# Side-chain choices in a minibinder for a bacterial 2OG-Fe(II) oxygenase

Our target was a bacterial 2OG-Fe(II) oxygenase.

The target sequence: MKQMSLFDEPTAVLPVNYYPEFLTLTEADALYQHCQQLQWQQNQIRMLGKTMPVPRLECIYGDEGCDYLYSKSVLLKPLPWTSSLAQLRQRITDMTGYSFRIVIGNQYRSGQDSIGWHNDSEASMGFNPAIASISLGSMRKFQIKPIGSKSTDFWLEHGSLLVMHPGCQSTHLHQVPKTNKVVSTRINLTFRPHIGGKR

The starting minibinder: MSAYDELMDKIDNKLLDDKALKKFVSILTSKKSIEEIYDTLLKAVAEYYDVDTSSMTDSEIMWALYDFTVIVKKWAKEKFGITSLRKIV

The predicted pose of the binder on its target:
């Protein structure tokens, strides 16, 4: 496993900021335990003529009516914010100045769970969304690349915040690749804006 | 390193030149059935990256092609302004 101390490219080349100790260990552990009780589900997508389960668990929490449709086939209807998730949203807003209306959780149960190359470009987020990602549990390789270029590897730490600034989703793709290594659970919380729903 | 791992590594590191990008766009915009597009795409990807995909599971192939299609779609839009690619989810 590649050591976390190296970035192949400087952070200033990528439209992101990384805050490795955004949460204290005590805060991150408590949040991780809270997140294990969320309403996780394994959604299915239609691709290449087949319906297949996504290789991960997902959940969505947020403001009423802020539905999220991805891949034209998976409609996520947010559950009401939990107290912990709402407090986390506010803390991220206080640091970044960005506003968020939903959070999508991704749970990678083992090395066989993954998410492939994508950007977060659904129209419901409006123009040039800022995305804030909290990482919990085991480190997994996270990769980001400019469209048409090679990737940079990150190993996102437990309790860390990664902010992908406006414009990032237009110019970059990201993924969490599969691994054959034995790894434990990682939970990721991605906070997103939403232009719909109740104002 | 599995054939899946080899293919994904090559997709990440071997960038699509204009000729290759136009070829893949042509496959994805053909008026053939989704099954025919899938078969044609698999052959073209395996040939372009020089990877023997015969040991890959159906699931590995499907996810690799899905990821590759996302890359082609985004790059074709960025490079040529093409926005009419067939959605493969």

Every structure and change in binding described here was predicted, and none was measured.

## 1. K87H

We begin in the binder's helix 5 with K87H, which left predicted binding essentially unchanged. Lys87 had sat close to the target's Lys72, positive beside positive, and histidine kept the contact without that pairing. Easing the repulsion apparently mattered little, and the starting sequence remained our working design.

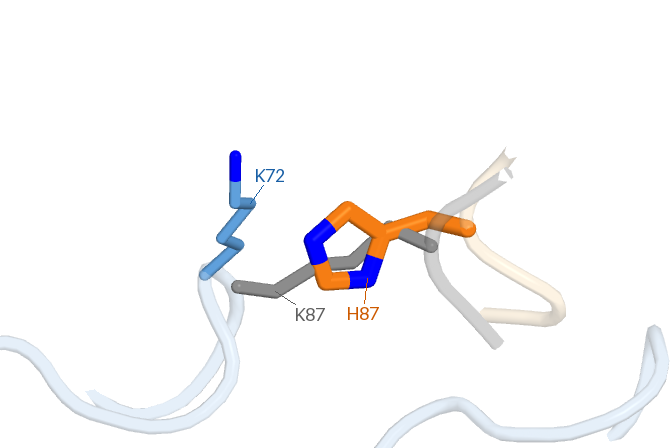
K87H beside target Lys72, with the old side chain gray, the new one orange and the target blue. Here and below, any dashes link polar atoms that lie close in one sampled model; the description keeps to bonds found in a majority of the models.

## 2. W63F

W63F, in helix 4, was predicted to weaken binding. Trp63 had rested against a hydrophobic patch formed by the target's Ile45, Met47, Val54 and Pro55. A smaller ring may cover that patch less well, but this candidate could not be placed reliably, so that is conjecture. Tryptophan stayed.

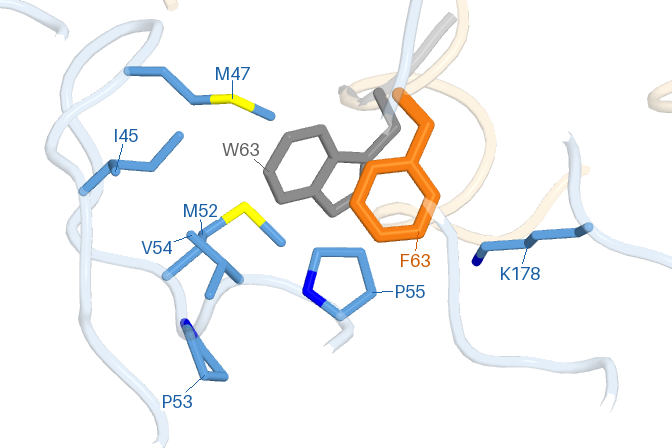
W63F laid onto the earlier design's pose, near target Ile45, Met47, Val54 and Pro55.

## 3. W75D

Farther along helix 4, W75D was strongly favored by the calculation. Tryptophan had leaned on the target's Ile147 and Gly148, whereas aspartate hydrogen-bonded to the Gly148 backbone. This loop seems to suit a small polar partner better than a bulky ring.

Elsewhere, the binder's Asp12 traded its salt bridge with target Lys145 and a hydrogen bond with Ser151 for hydrogen bonds to Trp117 and Gln175, so the benefit may not have been purely local. This candidate became the working design.

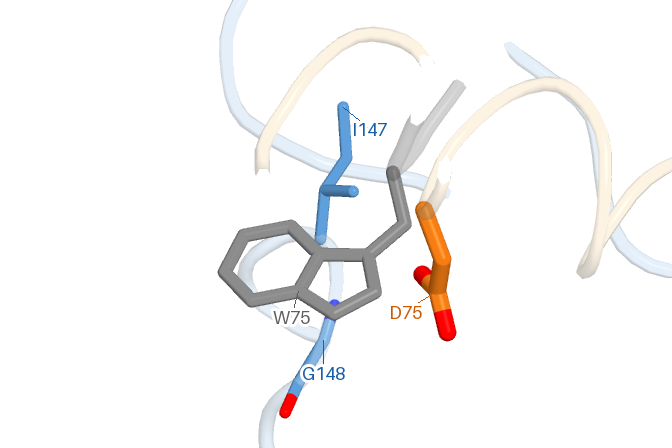
W75D with target Ile147 and Gly148.

## 4. L15Y/D67H

The pair L15Y/D67H gave a far poorer predicted binder. Leu15, in a binder loop, had lain against target Gly148 and Ser149, while Asp67 in helix 4 only grazed target Gly116. Larger rings might crowd these loops, but the modelled placement was uncertain, and we cannot blame either substitution alone. Both were dropped.

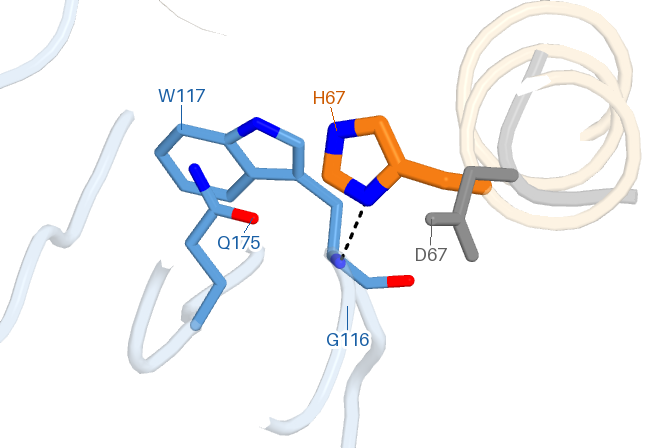
D67H near target Gly116, Trp117 and Gln175.

## 5. Y66W

For Y66W, also in helix 4, the predicted effect was negative. Tyrosine had done double duty, contacting target Ile45 and Met47 while hydrogen-bonding to Ser71. Tryptophan retained only Met47, suggesting that the site suits a ring tipped with a hydroxyl. The working design kept Tyr66.

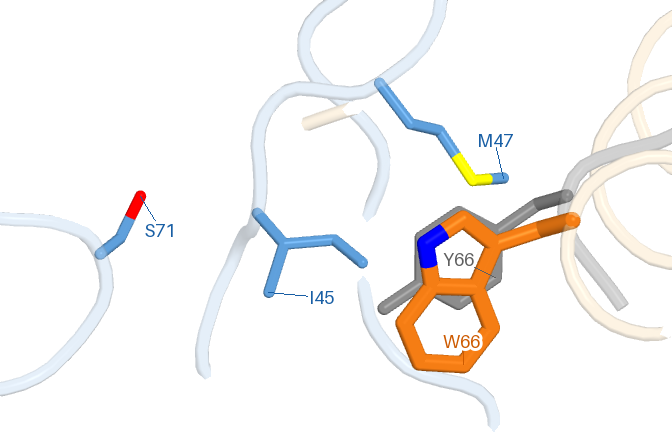
Y66W among target Ile45, Met47 and Ser71.

## 6. I34D

Over in helix 3, I34D was predicted to boost binding. Aspartate preserved isoleucine's contact with target Leu48 and added a hydrogen bond to the Gly49 backbone. Notice the echo of position 75: a short carboxylate met the backbone of a loop glycine, which plausibly explains the gain.

The binder's Ile37 and Tyr38 also picked up target Leu48 and Lys50, respectively, although its Met62 and Trp63 lost touch with target Met47. I34D was carried forward.

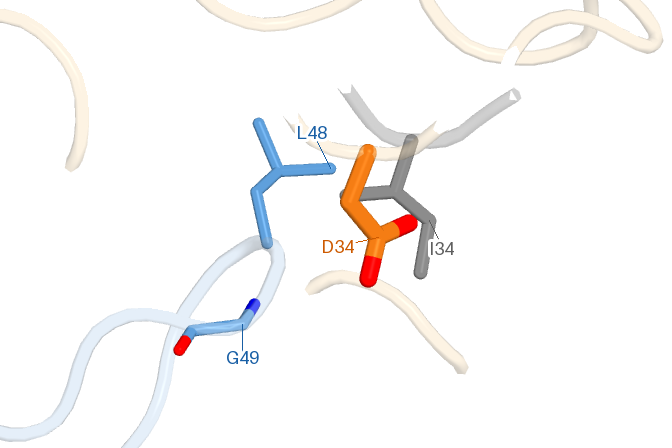
I34D beside target Leu48 and Gly49.

## 7. D67E

Back in helix 4, the calculation disfavored D67E. Aspartate had only skimmed target Gly116 and Trp117, and the longer glutamate settled against Gly116. Meanwhile, the binder's Lys73 came near the target's Lys72. That repulsion may have contributed, though other contacts were gained and the cause is unclear. Asp67 remained.

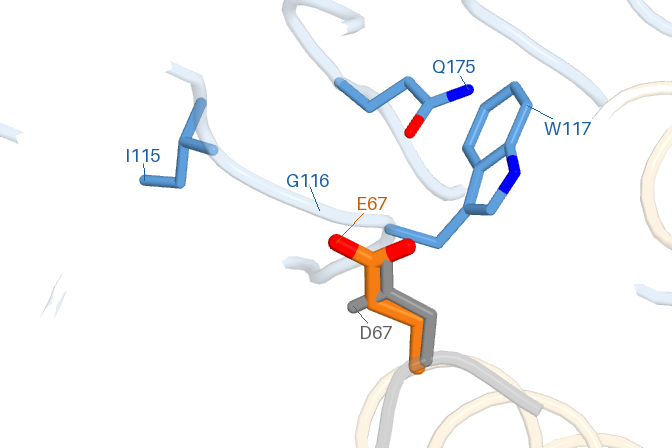
D67E with target Ile115, Gly116, Trp117 and Gln175.

## 8. S59E/D75N

S59E/D75N, both in helix 4, was predicted to diminish binding. Glu59 reached target Met52, where serine had made no lasting contact, but Asn75 lost the hydrogen bond to the target's Gly148 backbone. That loss is a tempting explanation, although the substitutions were not separated. Neither was kept.

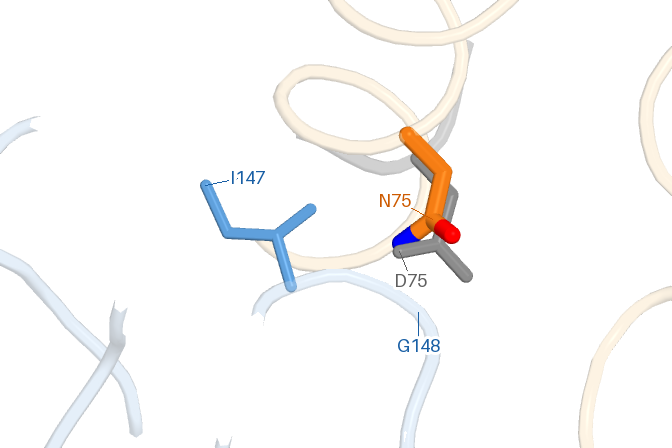
D75N next to target Ile147 and Gly148.

## 9. M62I

With M62I in helix 4, we had a poorer predicted binder. Both side chains contacted target Lys50 and Met52, so the contacts alone do not tell us why. Perhaps isoleucine, shorter and branched near the backbone, fitted the surface less closely. The working design was unchanged.

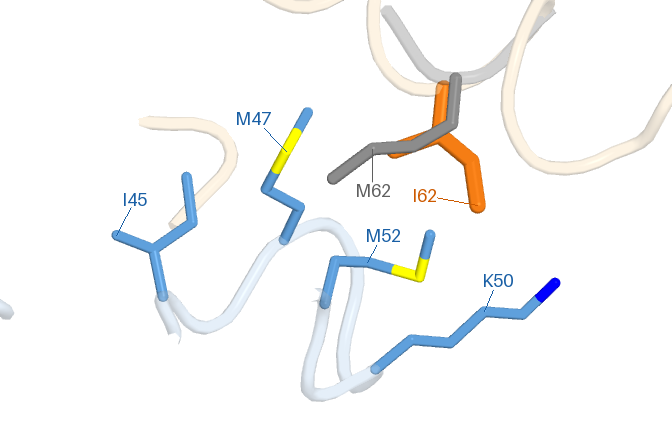
M62I facing target Ile45, Met47, Lys50 and Met52.

## 10. W63I

Next door, W63I was disfavored by the calculation. Trp63 by now spanned target Ile45, Met52, Val54 and Pro55, while isoleucine reached only Met52 and Pro55. Taken with the phenylalanine candidate, this suggests that the patch needs the breadth of tryptophan as well as its hydrophobicity. Trp63 was retained.

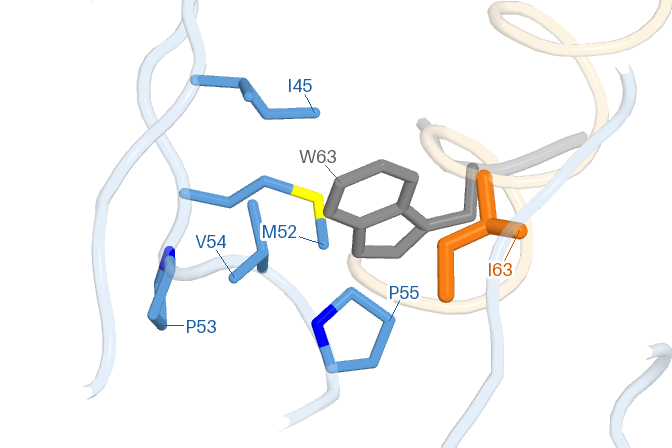
W63I against target Ile45, Met52, Pro53, Val54 and Pro55.

## 11. L65H

The predicted effect of L65H, again in helix 4, was negative. Leucine and histidine alike only brushed target Met47, so the interface offers little explanation. A polar ring might disturb the binder's own packing. This candidate was set aside.

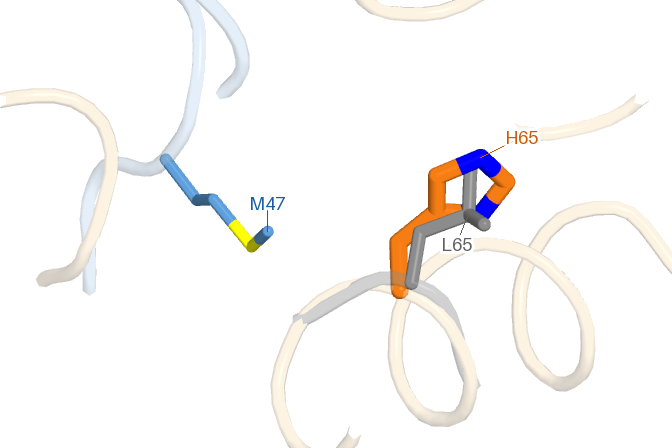
L65H near target Met47.

## 12. L41F/R86K

L41F/R86K made no appreciable difference to predicted binding. In helix 3, Phe41 gave up leucine's faint contact with target Met47. In helix 5, Lys86 just reached target Lys72, whereas arginine had lacked a consistent partner. Both positions looked peripheral, and neither substitution was adopted.

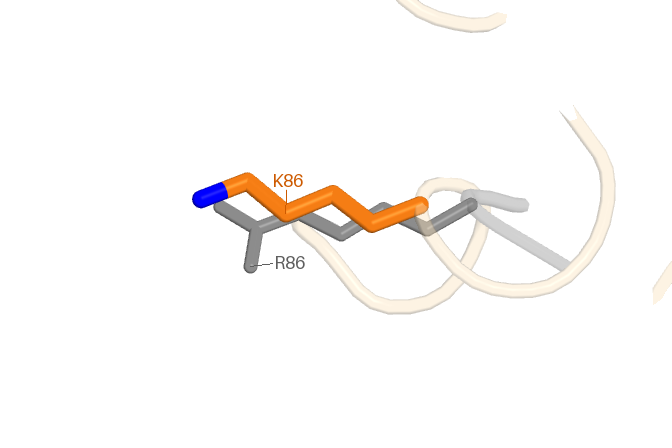
R86K, with no target residue close enough to be drawn.

## 13. M62F/E78A

M62F/E78A, within helix 4, was predicted to strengthen binding greatly. Phe62 kept methionine's contacts with target Lys50 and Met52 and extended to Ile45 and Met47, and the binder's Tyr38 also gained Met47. Ala78 largely gave up glutamate's contact with target Ile147.

A flat ring covering more hydrophobic surface is an appealing explanation, and it fits the isoleucine result at position 62. Still, alanine could have helped, perhaps by stabilizing the helix, so the credit belongs to the pair. Both entered the working design.

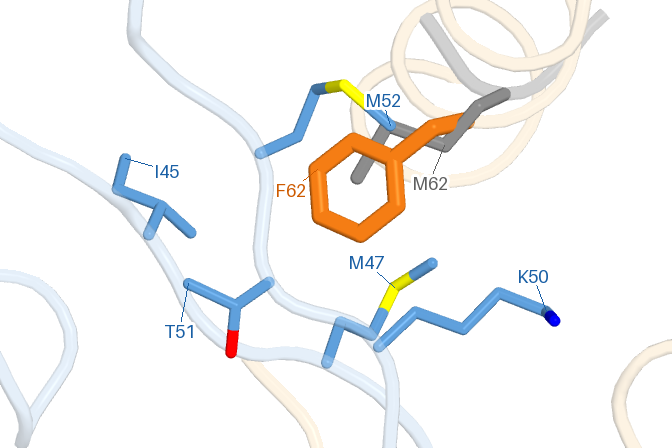
M62F among target Ile45, Met47, Lys50 and Met52.

## 14. K74S

The calculation was roughly indifferent to K74S in helix 4. Lysine had hydrogen-bonded to target Asn119 and touched Leu173. Serine lost that bond, kept Leu173 and added Ile147. Either the changes offset each other or the bond was worth little. Lys74 stayed.

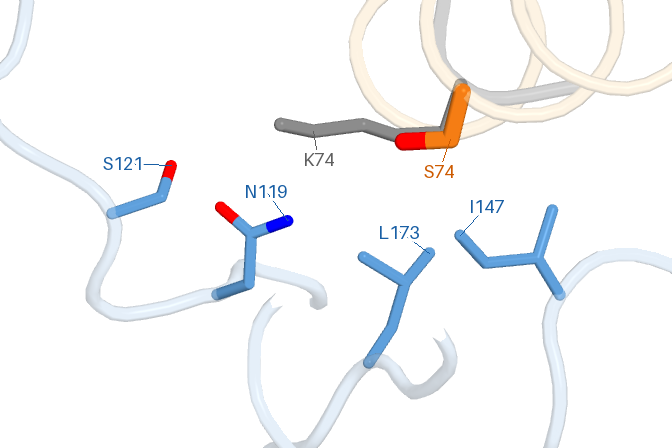
K74S with target Asn119, Ser121, Ile147 and Leu173.

## 15. S59N/L65M

In the same helix, S59N/L65M had an approximately neutral predicted effect. Asn59 met target Met52 more fully than serine had, while Met65, like leucine, hardly reached target Met47. The added contact brought no evident net benefit, and the pair was not carried forward.

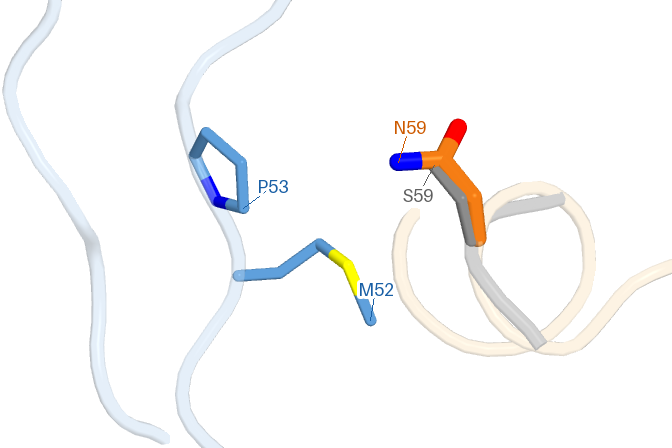
S59N beside target Met52 and Pro53.

## What the predictions favor

The best design of the series carried I34D/M62F/W75D/E78A. It was a far better predicted binder than the start, with a confidently modelled interface.

Its sequence: MSAYDELMDKIDNKLLDDKALKKFVSILTSKKSDEEIYDTLLKAVAEYYDVDTSSMTDSEIFWALYDFTVIVKKDAKAKFGITSLRKIV

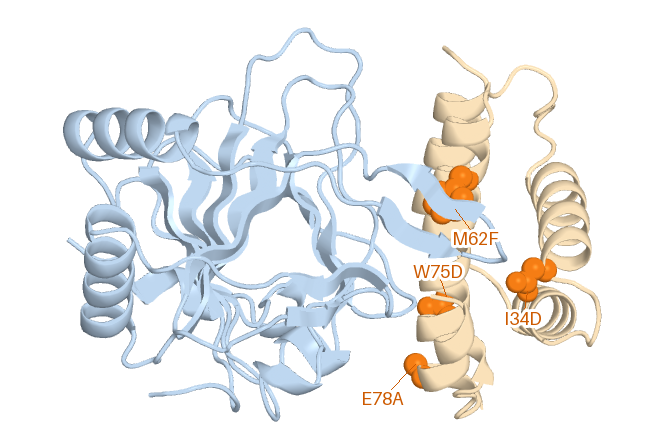
The whole final complex, with the target pale blue, the binder pale orange and the side chains that differ from the start as orange spheres.

So what does this target want? The predictions favored aromatic coverage of its hydrophobic stretch from Ile45 to Pro55. On the binder, that meant tryptophan at 63, tyrosine at 66 with its hydrogen bond to target Ser71, and phenylalanine at 62, introduced together with Ala78. The binder's Ile37, Tyr38, Ile88 and Val89 completed the packing around target Met47 and Leu48.

They also favored short hydrogen-bond acceptors facing loop backbone, with binder Asp34 at target Gly49 and binder Asp75 at target Gly148. Further polar contacts, never varied directly, ran from binder Asp12 to target Trp117 and Gln175, and from binder Asp5 to target Lys178 and Asn180.

The predictions argued against shrinking Trp63, and against isoleucine at 62, histidine at 65, tryptophan at 66 or glutamate at 67. The pairs L15Y/D67H and S59E/D75N were disfavored too, while the substitutions tried at 41, 74, 86 and 87 made little predicted difference.